# Changing a minibinder against a GntR family regulator

The target is a GntR family transcriptional regulator from Actinomycetes.

Target sequence: MFSESSPIFQQLAAQIANDIVAGTYPEGTAVPSASEYAIFYQMNPATAGKAVNVLVEQGVLFKKRGVGMFVSEGARELLSAQRHAAFRALFVEPLVREAHVLGIETEELARMIAAETESQSQNQDPSQSQTPHRNPTIEKEALS

Starting binder: SLSEKEQIKARILEAARRILAGDPEAFEDFLDALDELIDMDDVDDDELEELGLANGVPVYRKYFGNQ

The predicted pose of the binder on its target:
């Protein structure tokens, strides 16, 4: 489900990256094309194309000319390393900054984090995501 | 170029006609041509709207096959 808080193409790119990290799209396997994502999510095809292109430029996905789109070898490790490197700047710093603005003490913030961690472990069900499947016909010419 | 883009659009429309005629491979050809159009990086919303694709790709295979 996409929100209005950020560009749709960024959200789609993040969703695909999450699926790769989770193992839903194994390395070396085909993923849906931009047009197939546009069908699945009922979105503008150019938006889907932009999302896929982000991942291609990062080296997470690659095109096989005339065949389709594939998960790069090492993509999971690359994505995990990027997420760890960015975690503090993207999530911790804004969290601490807003806590400071609201007067939330560090101990209270830690309790909020612990409570949220407990809540999410009670509701962990990876089958809740809707992930489109690749077009089987596109796969049969997988190597050039 | 404009000539290459117009050729790709013609392929999209031809594949759509083949879907309506019941060609079992036409949907794949439609998606392939659409992906080529997307790869051109200069596709605007007016062009997608002319093709009926600005708000997504039709999800009903029977819709194409019923016309």
């Amino acid at each position: 489900m996409f929100s209005e808080s950020s560009p749709i193409f960024q959200q789609l790119a993040a969703q695909i990256a999450n699926d790769i990290v989770a193992g839903t799209y194994p390395e070396g396997t085909a993923v849906p094309s931009a047009s197939e994502y546009a069908i699945f999510y009922q979105m503008n095809p150019a938006t889907a194309g932009k999302a896929v292109n982000v991942l291609v430029e990062q080296g997470v996905l690659f095109k096989k000319r005339g065949v389709g789109m594939f998960v790069s070898e090492g993509a999971r490790e690359l994505l995990s390393a990027q997420r760890h490197a960015a975690f503090r700047a993207l999530f911790v710093e804004p969290l601490v900054r807003e806590a400071h603005v609201l007067g939330i003490e560090t101990e209270e913030l830690a309790r909020m984090i612990a409570a949220e961690t407990e809540s999410q472990s009670q509701n962990q069900d990876p089958s809740q995501s809707q992930t489109p499947h690749r077009n089987p016909t596109i796969e049969k010419e997988a190597l050039s | 170029s404009l000539s290459e883009k117009e050729q790709i659009k013609a392929r999209i429309l031809e594949a759509a006609r083949r879907i309506l005629a019941g060609d079992p491979e036409a949907f794949e050809d439609f998606l392939d041509a659409l992906d080529e159009l997307i790869d051109m990086d200069d596709v605007d919303d007016d062009e997608l709207e002319e093709l009926g694709l600005a708000n997504g790709v039709p999800v009903y295979r029977k819709y194409f096959g019923n016309q």

Every structure and every effect on binding described here comes from computation, not from experiment.

## Round 1: L31F/V57I

The predicted binding call for L31F/V57I is a gain over the starting design. On binder helix 2, Leu31 touches only target Ile39, whereas the larger Phe31 covers target Ser35, Glu36 and Ile39 and hydrogen-bonds to Ser35 through its backbone. On helix 3, Ile57 gives up the contact Val57 had with target Ile39.

The pose shifts, bringing binder Phe30 onto target Ile39 in place of Phe27, and binder Asp45 against target Ala46. The ring's broader coverage plausibly helps, though neither change is tested alone. Both carry forward into the new incumbent.

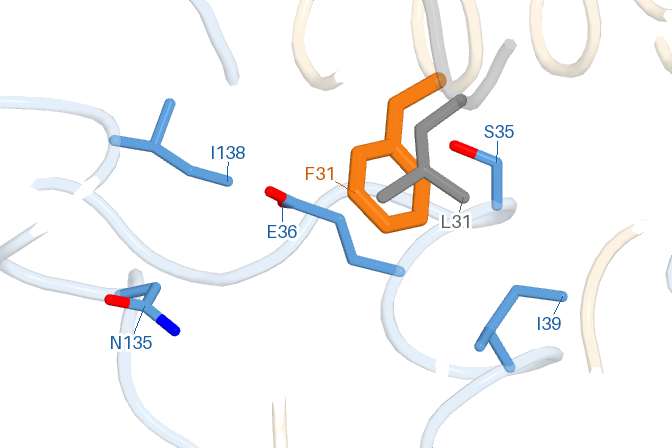
L31F, with the old side chain in gray, the new one in orange, and target Ser35, Glu36, Ile39, Asn135 and Ile138 in blue. Each close-up shows one of several predicted models, with close polar atoms joined by dashes; the discussion ignores those that don't recur across predictions.

## Round 2: D45N/Y63I

Against the incumbent, D45N/Y63I loses on predicted affinity. Binder Asp45 sits against target Asn44 and Ala46, while the neutral Asn45, in a different pose, engages target Lys50 and Asn53. Further along helix 3, Ile63 keeps neither of Tyr63's contacts with target Asn135 and Ile138. The new interactions apparently do not repay those lost, and both changes are dropped.

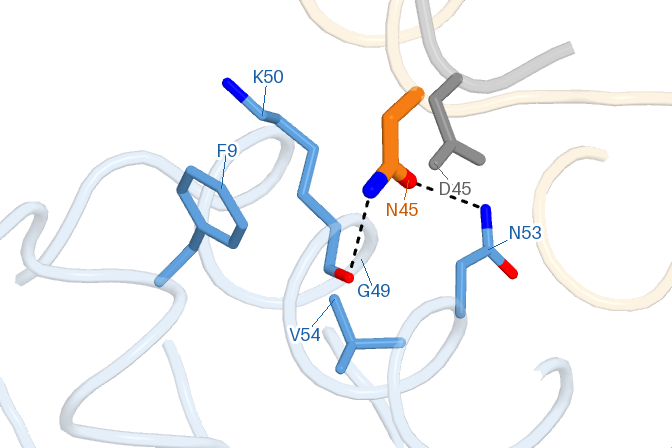
D45N near target Gly49, Lys50 and Asn53, with the old binder laid onto the new pose.

## Round 3: F31L/L34F

The modelled affinity of F31L/L34F comes out even with the incumbent's. The ring effectively moves one turn along helix 2, and the binder docks differently. Leu31 meets target Ser35, Ile39 and Pro45, while Phe34 lies on target Pro45 and Ala46 instead of Leu34's partner, Ser35. This looks like one nonpolar fit traded for a comparable one, and the incumbent stays.

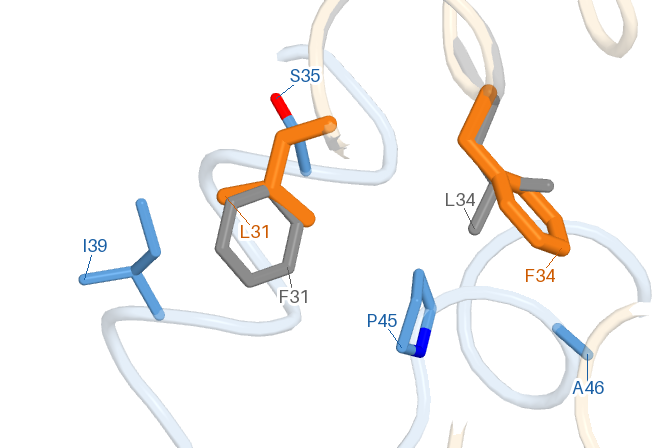
F31L/L34F with target Ser35, Ile39, Pro45 and Ala46, the old binder superposed on the new pose.

## Round 4: P24L/L53W

With P24L/L53W in place, binding is predicted to be weaker than for the incumbent. Binder Pro24 has no consistent partner, but Leu53 rests against target Gln42 and Met43. Tryptophan may be too bulky there, although the variant gives no reliable pose to check, and replacing the proline could affect the binder's own fold. Neither change is kept.

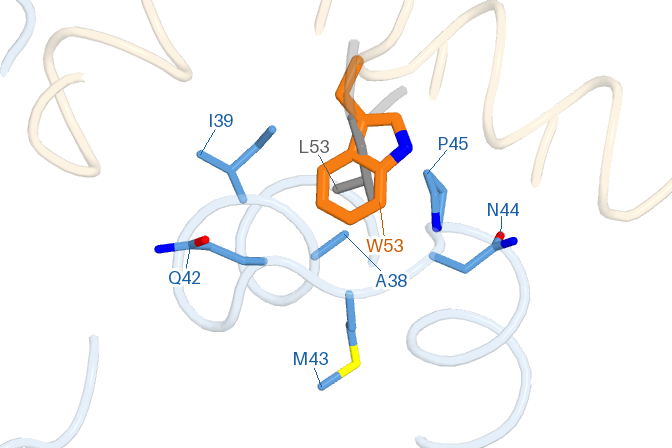
L53W beside target Ile39, Gln42, Met43 and Asn44.

## Round 5: F27Y/D35S

The computed call for F27Y/D35S is a large loss of binding. Binder Asp35 hydrogen-bonds to target Ser33 and to both the side chain and backbone of Ser35, while binder Phe27 touches target Ile138. The variant cannot be placed with confidence and is dropped. A short, neutral serine probably cannot replace the carboxylate's network, though the hydroxyl added at 27 may also cost something.

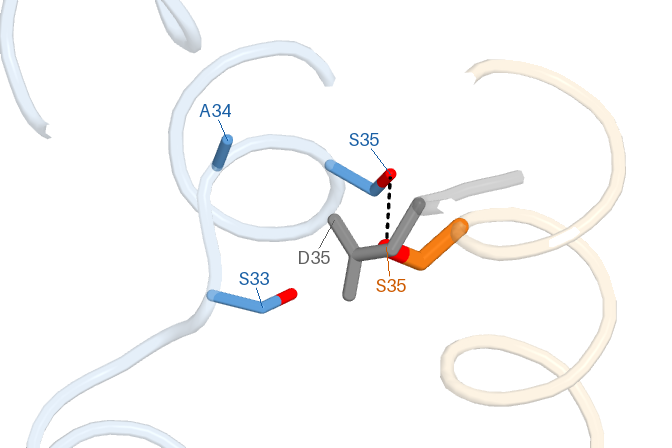
D35S with target Ser33, Ala34 and Ser35.

## Round 6: F31K/D35E

Against the incumbent, F31K/D35E loses heavily on predicted affinity. Both binder positions normally meet target Ser35. Lysine puts a charge where Phe31 covers target Ile39, and glutamate keeps Asp35's charge but carries it one methylene further out. Either could spoil the fit, and no dependable pose emerges to tell them apart. The incumbent stands.

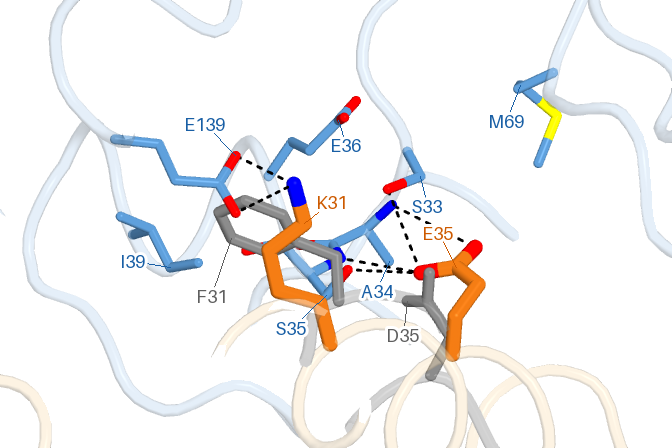
F31K/D35E among target Ser33, Ser35, Glu36 and Ile39.

## Round 7: E28R/E49Q

The predicted affinity of E28R/E49Q comes out ahead of the incumbent's. Binder Glu28 only grazes target Ala142, whereas Arg28 lies against target Glu141 and forms a salt bridge with it. On helix 3, Gln49 turns a marginal contact with target Asn44 and Pro45 into a hydrogen bond to Asn44. Each change gains a suitable polar partner, so either may contribute, and both carry forward.

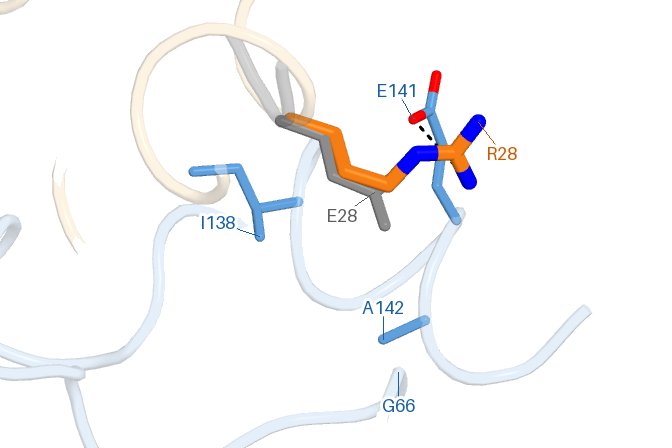
E28R near target Ile138, Glu141 and Ala142.

## Round 8: G56I/Y60R

With G56I/Y60R in place, modelled binding is far weaker than for the incumbent. Binder Gly56 just brushes target Ile39, and Tyr60 leans on the same residue. A branched side chain may not fit where glycine sat, or the loss of the ring may matter. Without a trustworthy pose, this round cannot separate the two, and the pair is set aside.

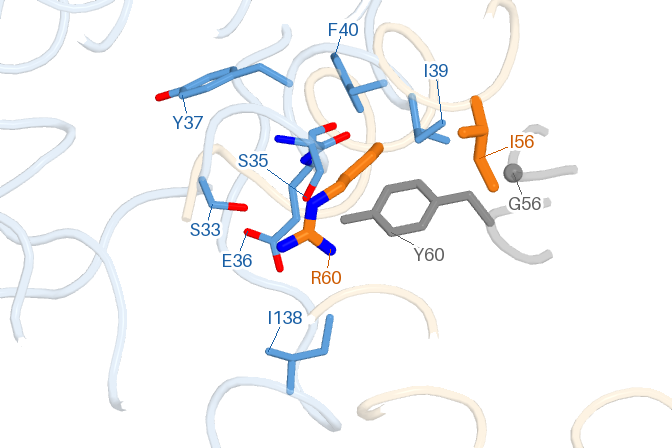
G56I/Y60R laid onto the earlier design's pose, near target Glu36, Ile39 and Phe40.

## Round 9: Q49E/P58K

The predicted binding call for Q49E/P58K is a loss. The restored binder Glu49 still hydrogen-bonds to target Asn44, and position 58 has no lasting target contact either way, so the local contacts do not explain the result. The pose does shift, separating binder Phe31, Tyr63 and Phe64 from target Ile138, Asn135 and Phe40, respectively. Gln49 and Pro58 stay.

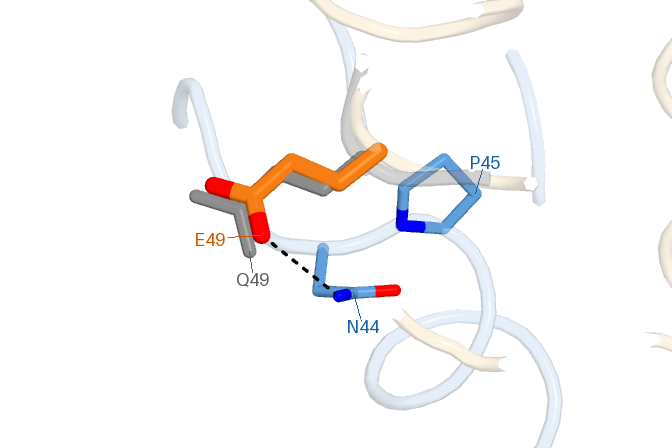
Q49E beside target Asn44 and Pro45.

## Round 10: L53N/I57M

Against the incumbent, L53N/I57M loses on computed affinity. The binder takes a different pose, in which Asn53 hardly reaches target Asn44 and Leu53's packing against target Gln42 and Met43 is gone. Neither isoleucine nor methionine at binder position 57 holds a target contact, which makes the lost leucine the likelier cause. Both changes are discarded.

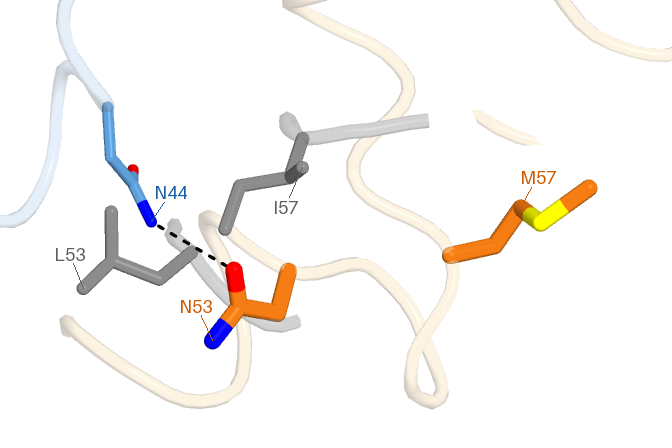
L53N/I57M near target Asn44, with the old binder laid onto the new pose.

## Round 11: D45T/Y63W

The expected affinity of D45T/Y63W comes out far behind the incumbent's. Binder Asp45 meets target Asn44 and Ala46, and binder Tyr63 rests on target Asn135. Threonine removes a charge and branches close to the backbone, while tryptophan needs more room. No convincing pose is found, so the cause remains open and the incumbent holds.

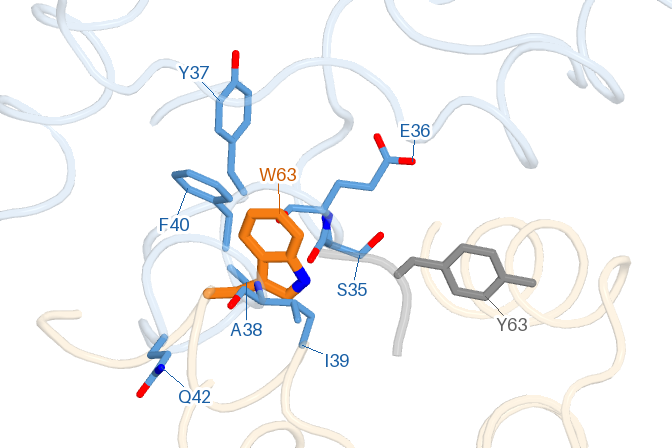
Y63W laid onto the earlier design's pose, near target Glu36, Ile39 and Phe40.

## Round 12: D39E/D45E

With D39E/D45E in place, predicted binding is about the same as for the incumbent. Binder Glu39 preserves the salt bridge to target Lys63. Glu45 keeps the contacts with target Asn44 and Ala46 and adds a salt bridge to Lys50, but binder Phe31 and Tyr63 lose target Ile138 and Asn135. Both sites seem to tolerate a longer acid, with no net benefit, so the aspartates remain.

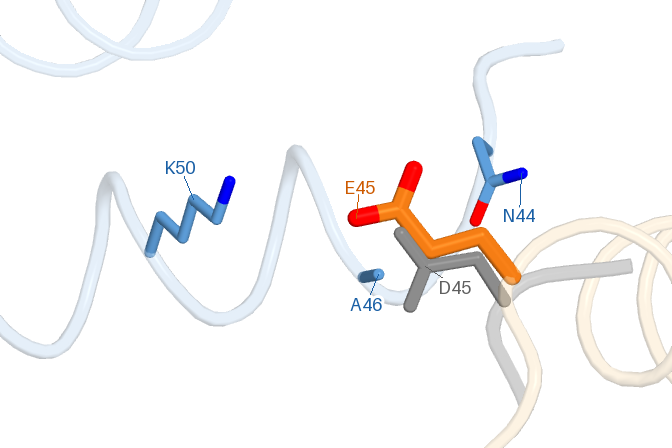
D45E with target Asn44, Ala46 and Lys50.

## Round 13: F27Y/L53A

The modelled call for F27Y/L53A is a large loss of binding. Alanine is probably too short to fill Leu53's place against target Gln42 and Met43, and tyrosine adds a polar group to the ring that meets target Ile138. As in round 5, which also includes F27Y, there is no reliable pose, so alanine cannot take all the blame. Neither change is kept.

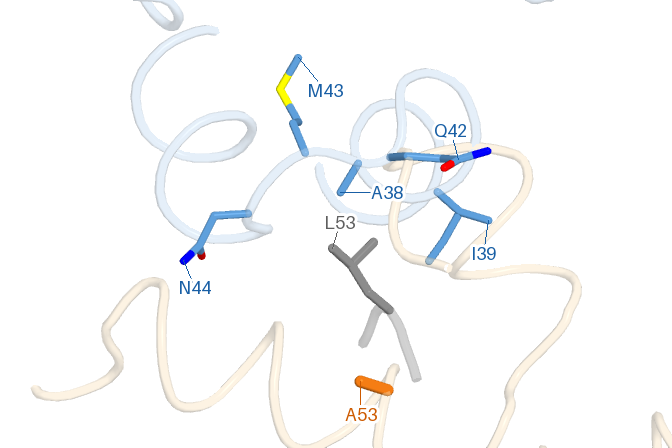
L53A laid onto the earlier design's pose, beside target Gln42, Met43 and Asn44.

## Round 14: L53N/Y63L

Against the incumbent, L53N/Y63L loses by a wide margin on predicted affinity. The binder docks differently, and Asn53 again trades target Gln42 and Met43 for a glancing contact with Asn44. Leu63 lacks the tyrosine's contact with target Asn135 and only skims Ile39 and Leu143. The loss is deeper than in round 10, suggesting that removing Tyr63 adds its own cost. The incumbent is unchanged.

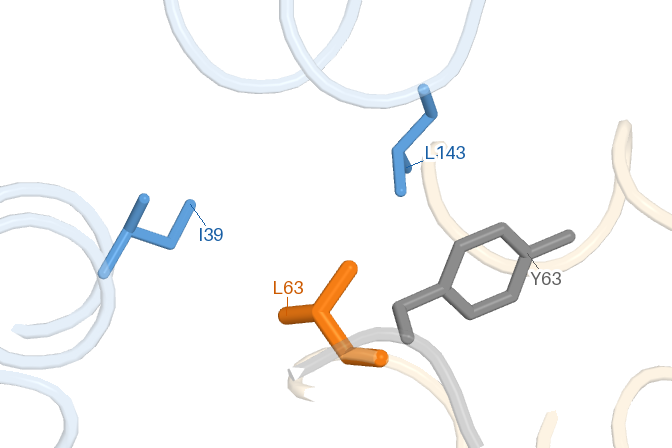
Y63L near target Ile39 and Leu143, with the old binder superposed on the new pose.

## Round 15: D45S/Y63R

The computed affinity of D45S/Y63R comes out far behind the incumbent's. The binder loses its acid beside target Asn44 and Ala46 and its ring against target Asn135, and it finds no well-defined pose. Rounds 2 and 11 alter the same two positions, so at least one apparently matters, but none of these variants shows which. Asp45 and Tyr63 stay.

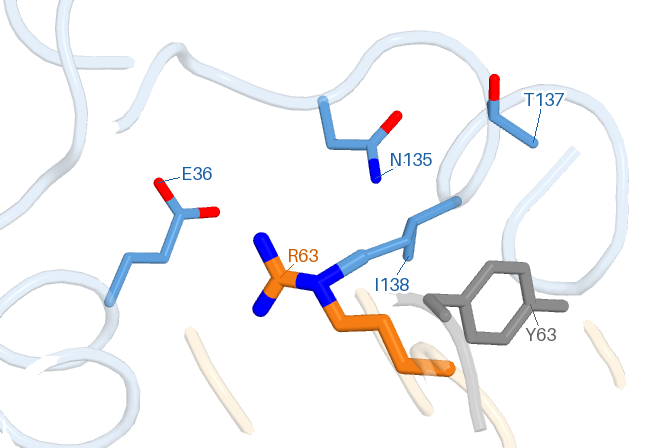
Y63R among target Glu36, Asn135, Thr137 and Ile138.

## Round 16: D35E/F64V

With D35E/F64V in place, binding is predicted to be far weaker than for the incumbent. Valine removes the binder ring that lies against target Phe40, and glutamate may overshoot target Ser33 and Ser35, which Asp35 reaches neatly. The pose is too uncertain to confirm either idea, although round 6 also pairs D35E with a large loss. Both changes are dropped.

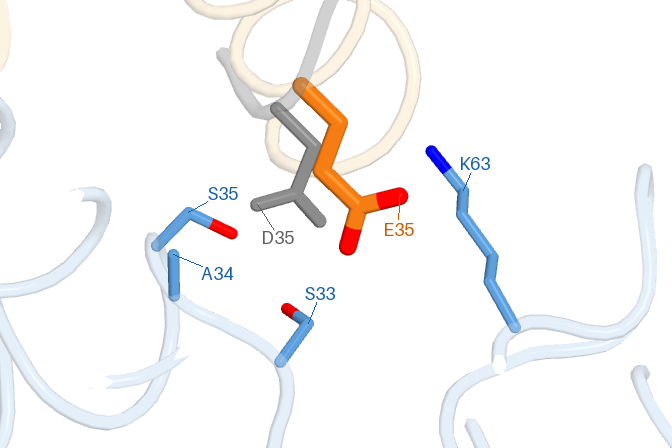
D35E laid onto the earlier design's pose, with target Ser33, Ala34, Ser35 and Lys63.

## Round 17: L51V/Y60R

The predicted binding call for L51V/Y60R is a large gain. Where binder Tyr60 touches only target Ile39, Arg60 runs along Ile39, Phe40 and Gln42 and hydrogen-bonds to the Phe40 backbone. Binder position 51 has no persistent target contact before or after. Elsewhere, binder Leu34 picks up target Ile39, while Phe31 and Tyr63 let go of target Ile138 and Asn135.

Arginine offers a long stalk for packing and a tip that donates hydrogen bonds, making it the likelier source of the gain, though Val51 may act indirectly. Since Y60R also appears in round 8, G56I becomes the main suspect for that loss. L51V and Y60R both carry forward.

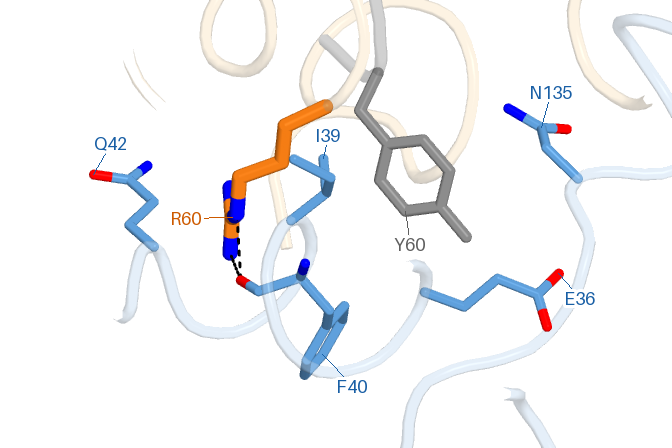
Y60R with target Glu36, Ile39, Phe40, Gln42 and Asn135.

## The final design and what the target wants

The best design overall is the round 17 variant, E28R/L31F/E49Q/L51V/V57I/Y60R relative to the start. It is predicted to bind far better than the starting binder, through a confidently modelled interface.

Final binder: SLSEKEQIKARILEAARRILAGDPEAFRDFFDALDELIDMDDVDDDELQEVGLANGIPVRRKYFGNQ

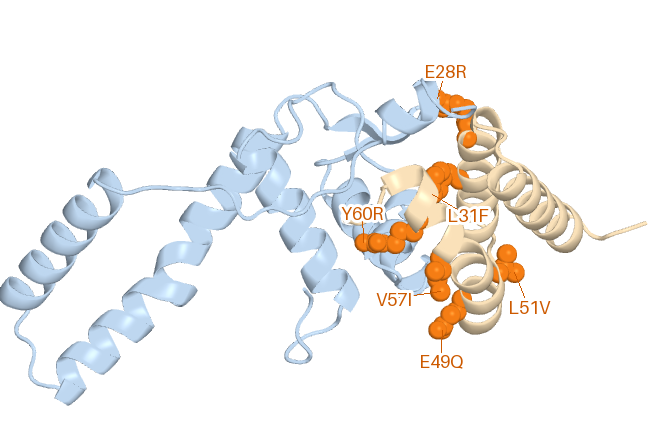
The whole final complex, with the target in pale blue, the binder in pale orange and the side chains that differ from the start as orange spheres.

The predictions favor a nonpolar binder face over target Ser35, Ile39 and Pro45, built from Phe30, Phe31, Leu34, Ile38 and Leu48. Beside it, they favor leucine at binder position 53 against target Gln42 and Met43, and aromatic rings at 27, 63 and 64. In the final model, binder Phe27 meets target Ile138, Tyr63 hydrogen-bonds to target Glu36, and Phe64 covers target Glu36, Ile39, Phe40 and Pro132.

Around that face, the favored polar groups are aspartate at binder position 35 for target Ser33 and Ser35, and an acid of either length at 39 and 45, facing target Lys63 and the Asn44 region. The predicted gains also come with arginine at 60 for the target's Phe40 backbone, glutamine at 49 for target Asn44, and arginine at 28, although its salt bridge is not among the final contacts.

The predictions argue against replacing binder Asp35, putting lysine at 31 or tyrosine at 27, adding bulk at Gly56, making position 53 small, polar or very large, and giving up Tyr63, Phe64 or the acid at 45. Because every change is tested in a pair, these remain inferences, best supported where several variants agree, as at positions 35 and 53.